Side-chain changes in a minibinder designed against a universal stress protein

The target is a universal stress protein from Aquirhabdus, and the sequence used may represent one domain of it.

Target sequence: MYKNILLAIDGSTTSDLALHEALKFAGTGVMITAVTVLDNPLQSYNTPDALAFNFEQAHAEFAKQAEHILKNAETLALQHAQVSLKTQLIDLGFKSGHNDIARALLQAADDMKADLIVIGTHGRRGIKRLFLGSVAEQVIRRANQPVLLIRSPNDATK

The site comprises a target helix bearing L17, E21, K24 and F25, the strand from V147 to R151 with its flanking loops, and nearby residues including M1, Y2, L116 and I140. The binder has 87 residues.

Starting binder sequence: HEFDFEGLDPAELRELLPDLPYSNYEGDDELQRLLKHLLQRLDSDVEAMLFYPYEDGDGVTYEFRFYYFGDDDEVEFEIFKFRDDDD

Predicted complex (target, then binder):
Amino acid sequence: MYKNILLAIDGSTTSDLALHEALKFAGTGVMITAVTVLDNPLQSYNTPDALAFNFEQAHAEFAKQAEHILKNAETLALQHAQVSLKTQLIDLGFKSGHNDIARALLQAADDMKADLIVIGTHGRRGIKRLFLGSVAEQVIRRANQPVLLIRSPNDATK
Amino acid sequence: HEFDFEGLDPAELRELLPDLPYSNYEGDDELQRLLKHLLQRLDSDVEAMLFYPYEDGDGVTYEFRFYYFGDDDEVEFEIFKFRDDDD
């Protein structure tokens, strides 16, 4: 039985579905760590002090939104008395380099010794293909852990 | 080399699990336990895809793919066998 689940969430309908499903199939003694990754497209910026202050303020607003996503996950988990859930924000920051959400999730999965990774994904009902370059596809290509994708059958509007 | 078990219901898949190439996987039958657990607990109105990496004692890598299409309560199971030096 799997005991340590990493769940990737971003506040989207697909990640909320994955959260609900993970809460339902997790048994007693299972820990779910709900992880959101804060990705800032401005992080390759070479900044003076004034620009760095402005980016830090904008970054703080994005972090508040991520904390709201994680708080919502905690609230939903309270409806499932047998399940343990904790949250983690992964902040990629303003550092130079590439933002790689999949790499961040994979590193977190290794650090927490996750034995299952769960991701909500988009797609048409019955279609096995993933979007090329999606976070889910990148995680699957690199993961040493099993990866479970959860998808709504009603995918056209999402 | 891949193996397809299209259109199996969950009971048929559970009966096939012991005969799959992962039966000598290091550690317990973790894939079997995961699949049985998921088949019993996933909602019937979702789709799920499980990608399970496996490497045997000879260094041959596999990816076990399990597709649950909840409406019809059926599963598809694919096994992909990979050799790094072939690709």

In the starting model, the binder's second strand pairs with the target strand through backbone hydrogen bonds from E47, M49 and F51. Its second helix and the following loop lie against target F25, E21 and K24. Every structure and binding effect described here is a computational prediction, not a measurement. Changes always refer to binder residues, and each variant is compared with its parent, the best design up to that point.

Variant 1. Following L50N+E63K, the binder is predicted to bind much more weakly. In the parent, L50 on the pairing strand rests against target L148, while E63 on the third strand only grazes target I140. The variant cannot be placed reliably on the target, so its contacts are unknown. A polar asparagine is plausibly a poor partner for leucine, although the charge reversal at position 63 may also contribute. The starting design remains the parent.

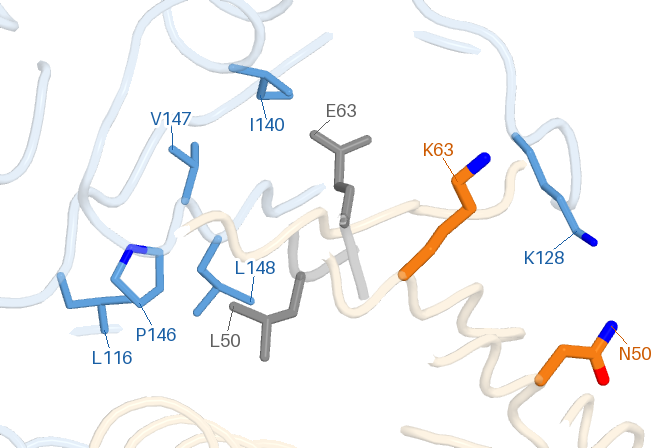
L50N+E63K overlaid on the parent's pose near target I140, P146 and L148, with old side chains in gray, new ones in orange and target residues in blue. Throughout, dashed lines are the polar contacts of just the one model drawn; a bond that most other predictions lack is treated as absent in the text.

Variant 2. The predicted outcome for Y67S+E76G is essentially no difference from the parent. Y67 on the third strand lies against target K128, and E76 on the fourth forms a salt bridge with the same lysine. Neither smaller replacement keeps a consistent target contact, and binder L34, L42 and E47 lose contacts with target L116, F25 and R125, respectively. These peripheral interactions therefore seem to contribute little. The changes are not kept.

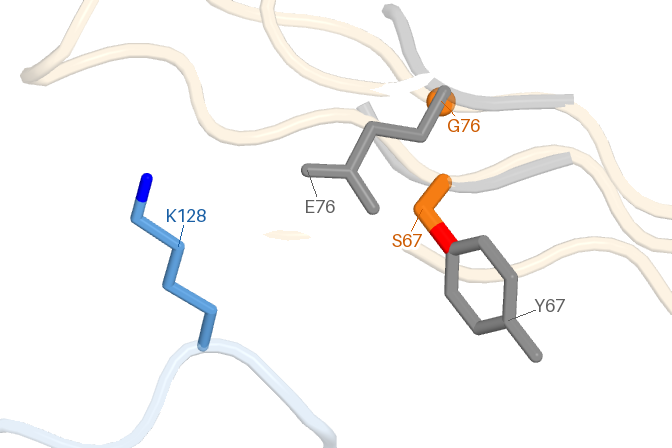
Y67S+E76G, shown with target K128.

Variant 3. M49E, applied to the starting design, yields a tighter binder in the prediction. M49 on the pairing strand contacts target K128 and L149. Glutamate gives up that packing but retains the backbone hydrogen bond to L149, while binder L34 and E47 lose touch with target L116 and R125. The gain belongs to this single change, yet no new contact explains it. An acidic side chain may simply suit a neighborhood containing target K128 and R151. This variant becomes the parent.

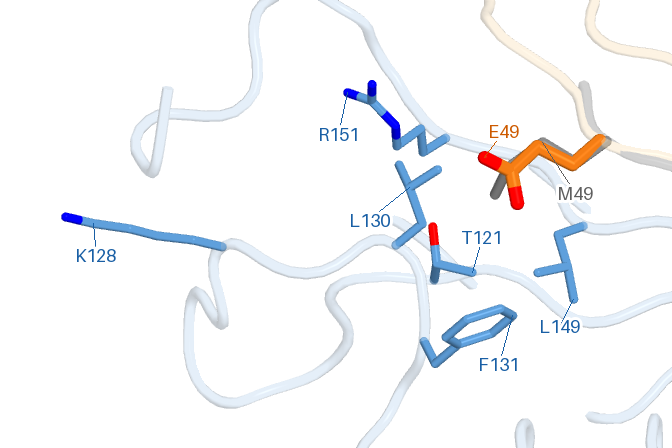
M49E, shown with target residues including K128, L149 and R151.

Variant 4. For E30F+L42G+E63I, predicted binding is sharply down. F30 on the second helix and I63 on the third strand turn glancing contacts into packing against target Y2 and I140, respectively. In the loop, G42 loses the contact that leucine makes with target F25. The pose shifts: binder L38 leaves target F25 and L148, and L34 leaves Y2. Binder R41 gains a salt bridge with target E21, but R65 approaches the like-charged target R151. The new contacts apparently fail to compensate for the displaced helix, and the parent is retained.

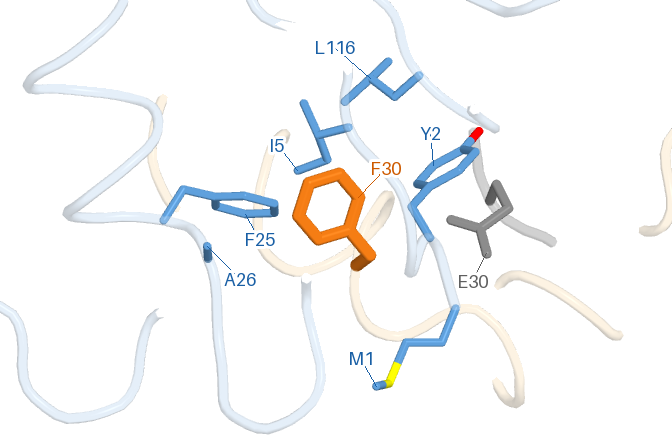
E30F, with the parent overlaid on the variant's pose, near target M1, Y2, F25 and L116.

Variant 5. D4T+A11D+F64A makes predicted binding stronger. These positions lie on the first strand, first helix and third strand, and none has a persistent target contact before or after. The contacts thus offer no explanation. An indirect effect on the binder's fold is possible, but no one change can be credited. All three are carried forward with E49.

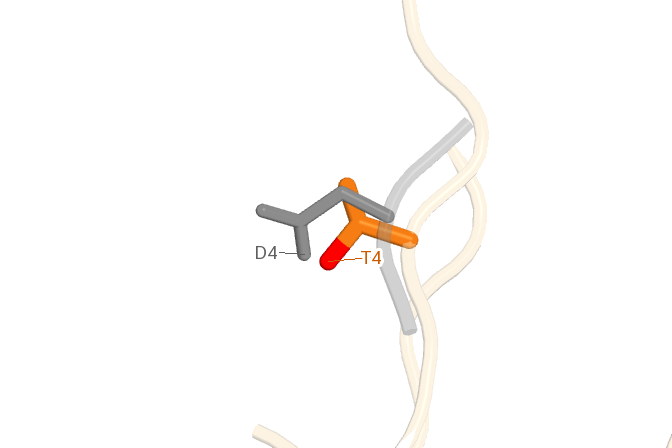
D4T, with no target residue near enough to be drawn.

Variant 6. With H37M+D58E in place, the binder is expected to outbind the parent. H37 on the second helix contacts target M1 and F25 and hydrogen-bonds to the F25 backbone. Methionine keeps only the packing against F25. A flexible, nonpolar side chain may suit that aromatic ring well enough to make the hydrogen bond dispensable. Loop position 58 makes no lasting target contact as either acid, but its contribution cannot be separated from that of M37. This variant becomes the parent.

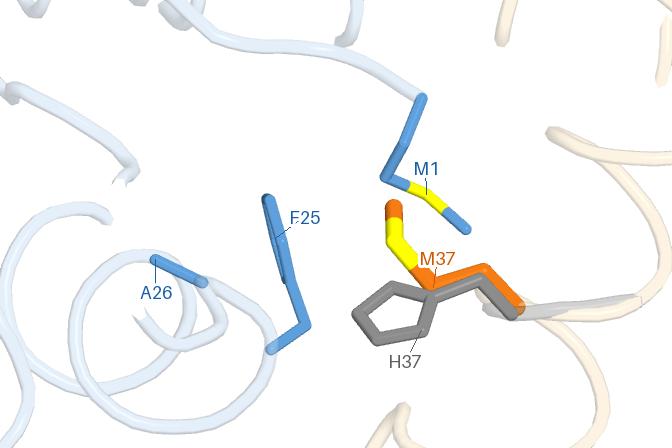
H37M, shown with target M1, F25 and A26.

Variant 7. Following L38Y+F69I, modelled binding is far weaker. L38 on the second helix contacts both target F25 and L148, linking the helix and strand of the site. F69 on the third strand has no regular target contact in this parent. No dependable pose emerges for the variant. Tyrosine may be too bulky and polar for the space leucine fills, though an effect of I69 on the binder's sheet is not excluded. Neither change is kept.

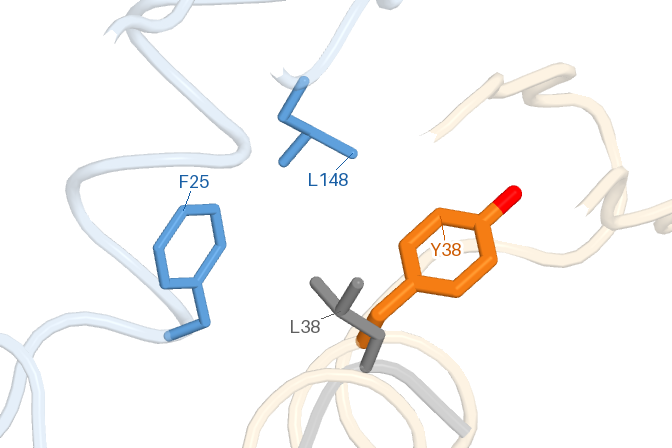
L38Y, shown with target F25 and L148.

Variant 8. The computed outcome for L38I+E63Q is a large loss. I38 still reaches target L148 but no longer meets F25, and Q63 merely brushes target I140. Binder V46 loses its contact with target L17, and E47 its salt bridge with target R151. New contacts from binder L34 to target P146 and from F82 to target R141 do not appear to make up for this. Isoleucine is as hydrophobic as leucine but branches closer to the backbone, which suggests that shape matters here. The parent stands.

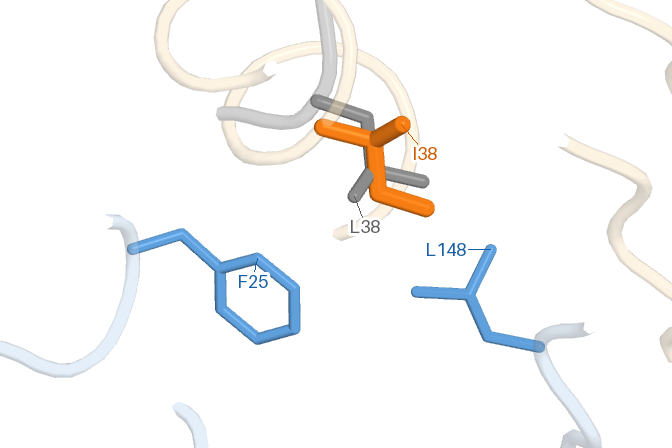
L38I from L38I+E63Q, shown with target F25 and L148.

Variant 9. L38I+Y52F yields a much looser binder in the prediction. On the pairing strand, F52 lies against target P146 just as tyrosine does. I38 again keeps target L148 and loses F25, and binder D45 moves away from the like-charged target E21. Two variants with different accompanying changes now share this lost F25 contact and a large decline. That makes L38I the likely cause, although it is not tested alone. Both changes are discarded.

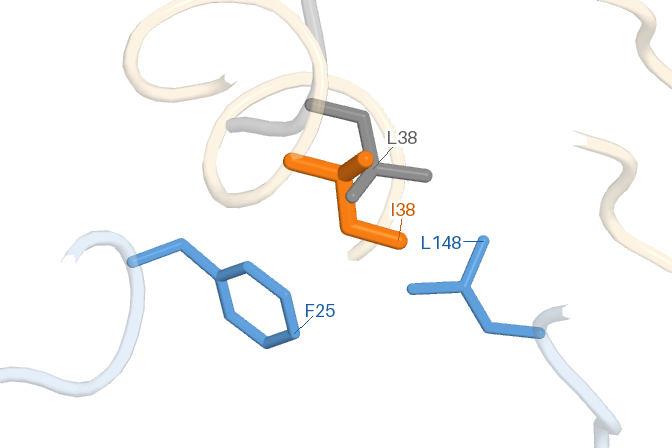
L38I from L38I+Y52F, shown with target F25 and L148.

Variant 10. For L42Y+D43W, expected binding falls steeply. In the parent's loop, L42 lightly touches target E21, F25 and I150. D43 lies against target E21 and K24, with a backbone hydrogen bond to the former and a salt bridge to the latter. Y42 makes no sustained contact, and W43 trades the aspartate's interactions for packing against target F25 and I150. Despite some new contacts elsewhere, binder R41 loses its hydrogen bond to the target F25 backbone and P53 leaves target N144. Aromatic bulk seems a poor substitute for the loop's polar interactions. The parent is unchanged.

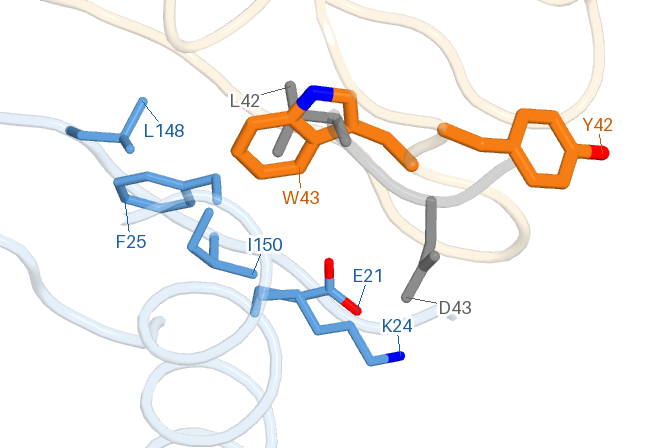
L42Y+D43W, shown with target E21, K24, F25, L148 and I150.

Variant 11. L34E+L50Q+F51I makes predicted binding much weaker. In the parent, L34 on the second helix meets target Y2, and L50 meets target L148. F51 covers target I140 and L149 while hydrogen-bonding to the V147 backbone. The variant's position on the target is too uncertain to assign contacts. As in variant 1, a polar amide at position 50 accompanies the loss of a reliable pose, consistent with a need for nonpolar packing there. With three hydrophobic residues altered together, however, the cause is unresolved. None of the changes is adopted.

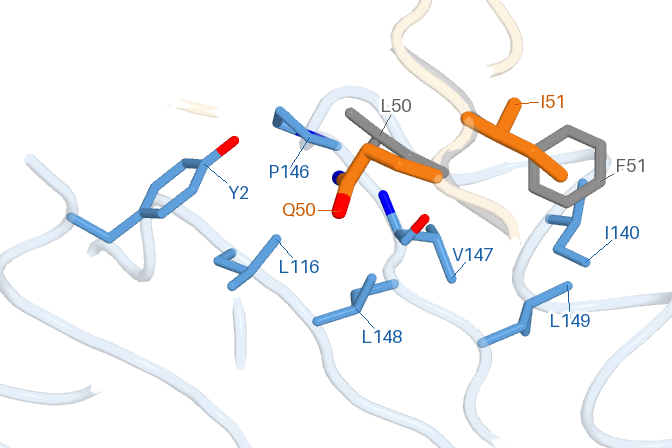
L50Q and F51I, shown with target residues including I140, V147, L148 and L149.

Variant 12. With R33V+L42N+E49W in place, the binder is predicted to fall far short of the parent. Position 33 on the second helix only skims target M1 as either residue, and N42 loses the leucine's light contacts. In this parent, E49 forms a salt bridge with target R151. Tryptophan forfeits it, keeps the backbone bond to target L149, and spreads across target I127, K128, L130, L149 and R151. Binder R41 exchanges its hydrogen bond to target F25 for a salt bridge with E21, and L38 loses both target F25 and L148. The broader contact at position 49 may not offset the lost charge pair and helix packing. The parent is retained.

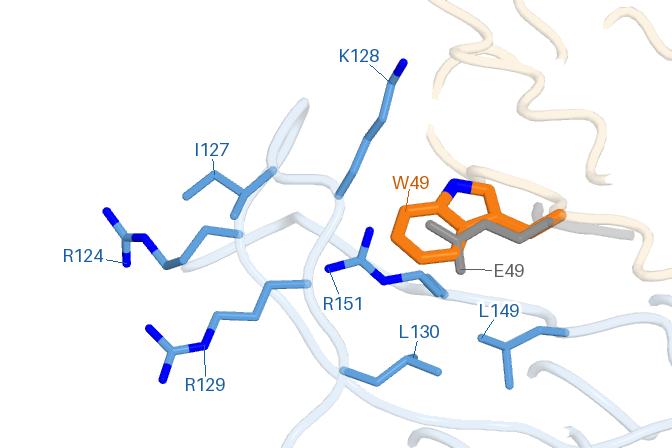
E49W, shown with target residues including I127, K128, L130, L149 and R151.

Variant 13. Following R41P+V46G+E47Y, computed binding is greatly weakened. P41 loses the arginine's packing and hydrogen bond with target F25, and proline may also distort the second helix. In the loop, G46 gives up valine's contacts with target L17 and E21, only grazing R151 and P153. Y47 contacts target G123 and R151 and preserves the backbone pairing, but cannot form the salt bridge. Binder L38 again separates from target F25 and L148. Any of the three changes could be responsible, and none is kept.

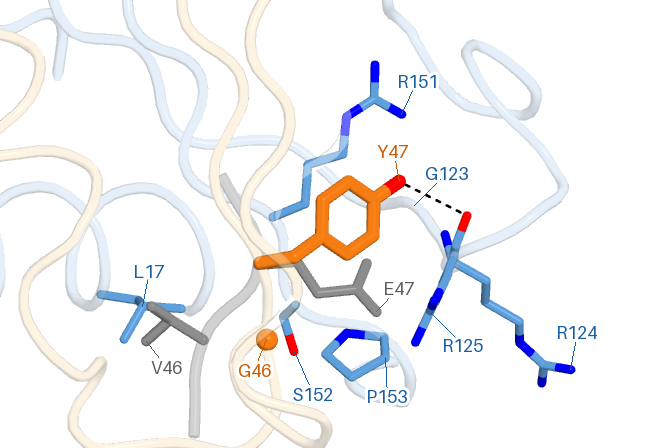
V46G and E47Y, shown with target residues including L17, G123, R151 and P153.

Variant 14. The predicted outcome for R33N+E47K+F51M is a loss. N33, like arginine, makes only marginal contact with target M1. K47 retains the backbone bond to target R151 but loses the salt bridge and the packing against R151 and P153. M51 keeps target I140 and the backbone bond to V147 but no longer reaches L149. Binder V46 also leaves target L17. Because the strand pairing survives, the decline plausibly reflects side chains: a positive charge beside an arginine, a missing aromatic ring, or both. The parent stands.

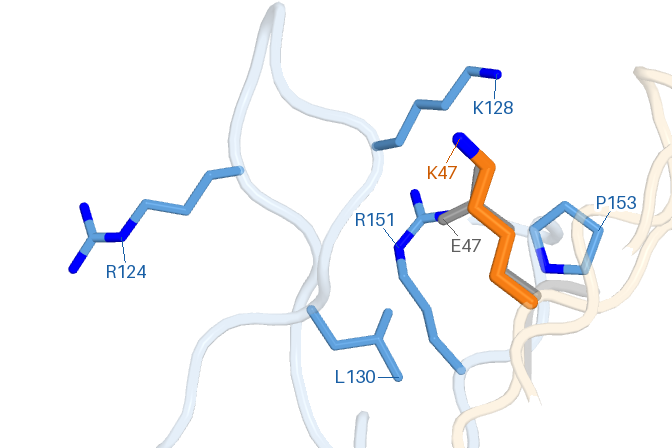
E47K, shown with target residues including K128, R151 and P153.

Variant 15. E30F+L42I+D45H yields a far looser binder in the model. Whereas E30 grazes target Y2, F30 settles against target K3 and D115. I42 loses the leucine's light contacts. H45 removes an acid from the vicinity of target E21 and just reaches target S152 and P153. Binder D43 loses its packing against target E21 and K24, and R41 its hydrogen bond to target F25. Relieving the like-charge pairing apparently does not compensate for the disturbed loop. These changes are not kept.

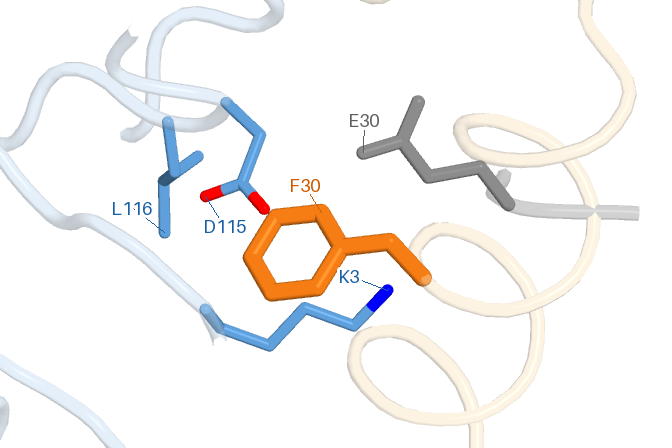
E30F, with the parent overlaid on the variant's pose, near target K3, D115 and L116.

The best design overall is variant 6, carrying D4T+A11D+H37M+M49E+D58E+F64A. It is predicted to bind far better than the starting design, and its interface is modelled with confidence.

Final binder sequence: HEFTFEGLDPDELRELLPDLPYSNYEGDDELQRLLKMLLQRLDSDVEAELFYPYEDGEGVTYEARFYYFGDDDEVEFEIFKFRDDDD

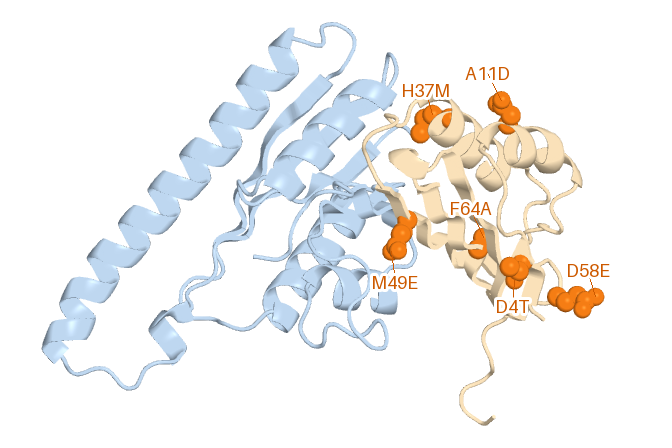
The final complex, with the target in pale blue, the binder in pale orange and side chains that differ from the start as orange spheres.

Against this target, the predictions favor a binder strand paired with target V147, L149 and R151 through positions 51, 49 and 47. Glutamates at 47 and 49 complement target R151, and M49E is the only change whose benefit is isolated. Further along the strand, the favored design places L50 against target L148, F51 against I140 and L149, Y52 against P146, and P53 against N144 and Q145. On the helix, the predictions favor leucine at 38, spanning target F25 and L148, with M37 and R41 also against F25 and L34 against Y2. In the loop, they favor keeping L42, an acid at 43 for target K24, and a nonpolar V46 for target L17. The contacts of binder Y67 and E76 with target K128 appear dispensable.

The predictions disfavor isoleucine or tyrosine at 38, polar amides at 50, loss of the acids at 43, 47 and 49, and every replacement tried at 42, although all of this evidence comes from combined changes. Extra hydrophobic bulk at 30, 43 or 49 adds contacts only in variants with weaker predicted binding, so the models favor preserving the fit around target F25, L148 and R151 over enlarging the contact surface.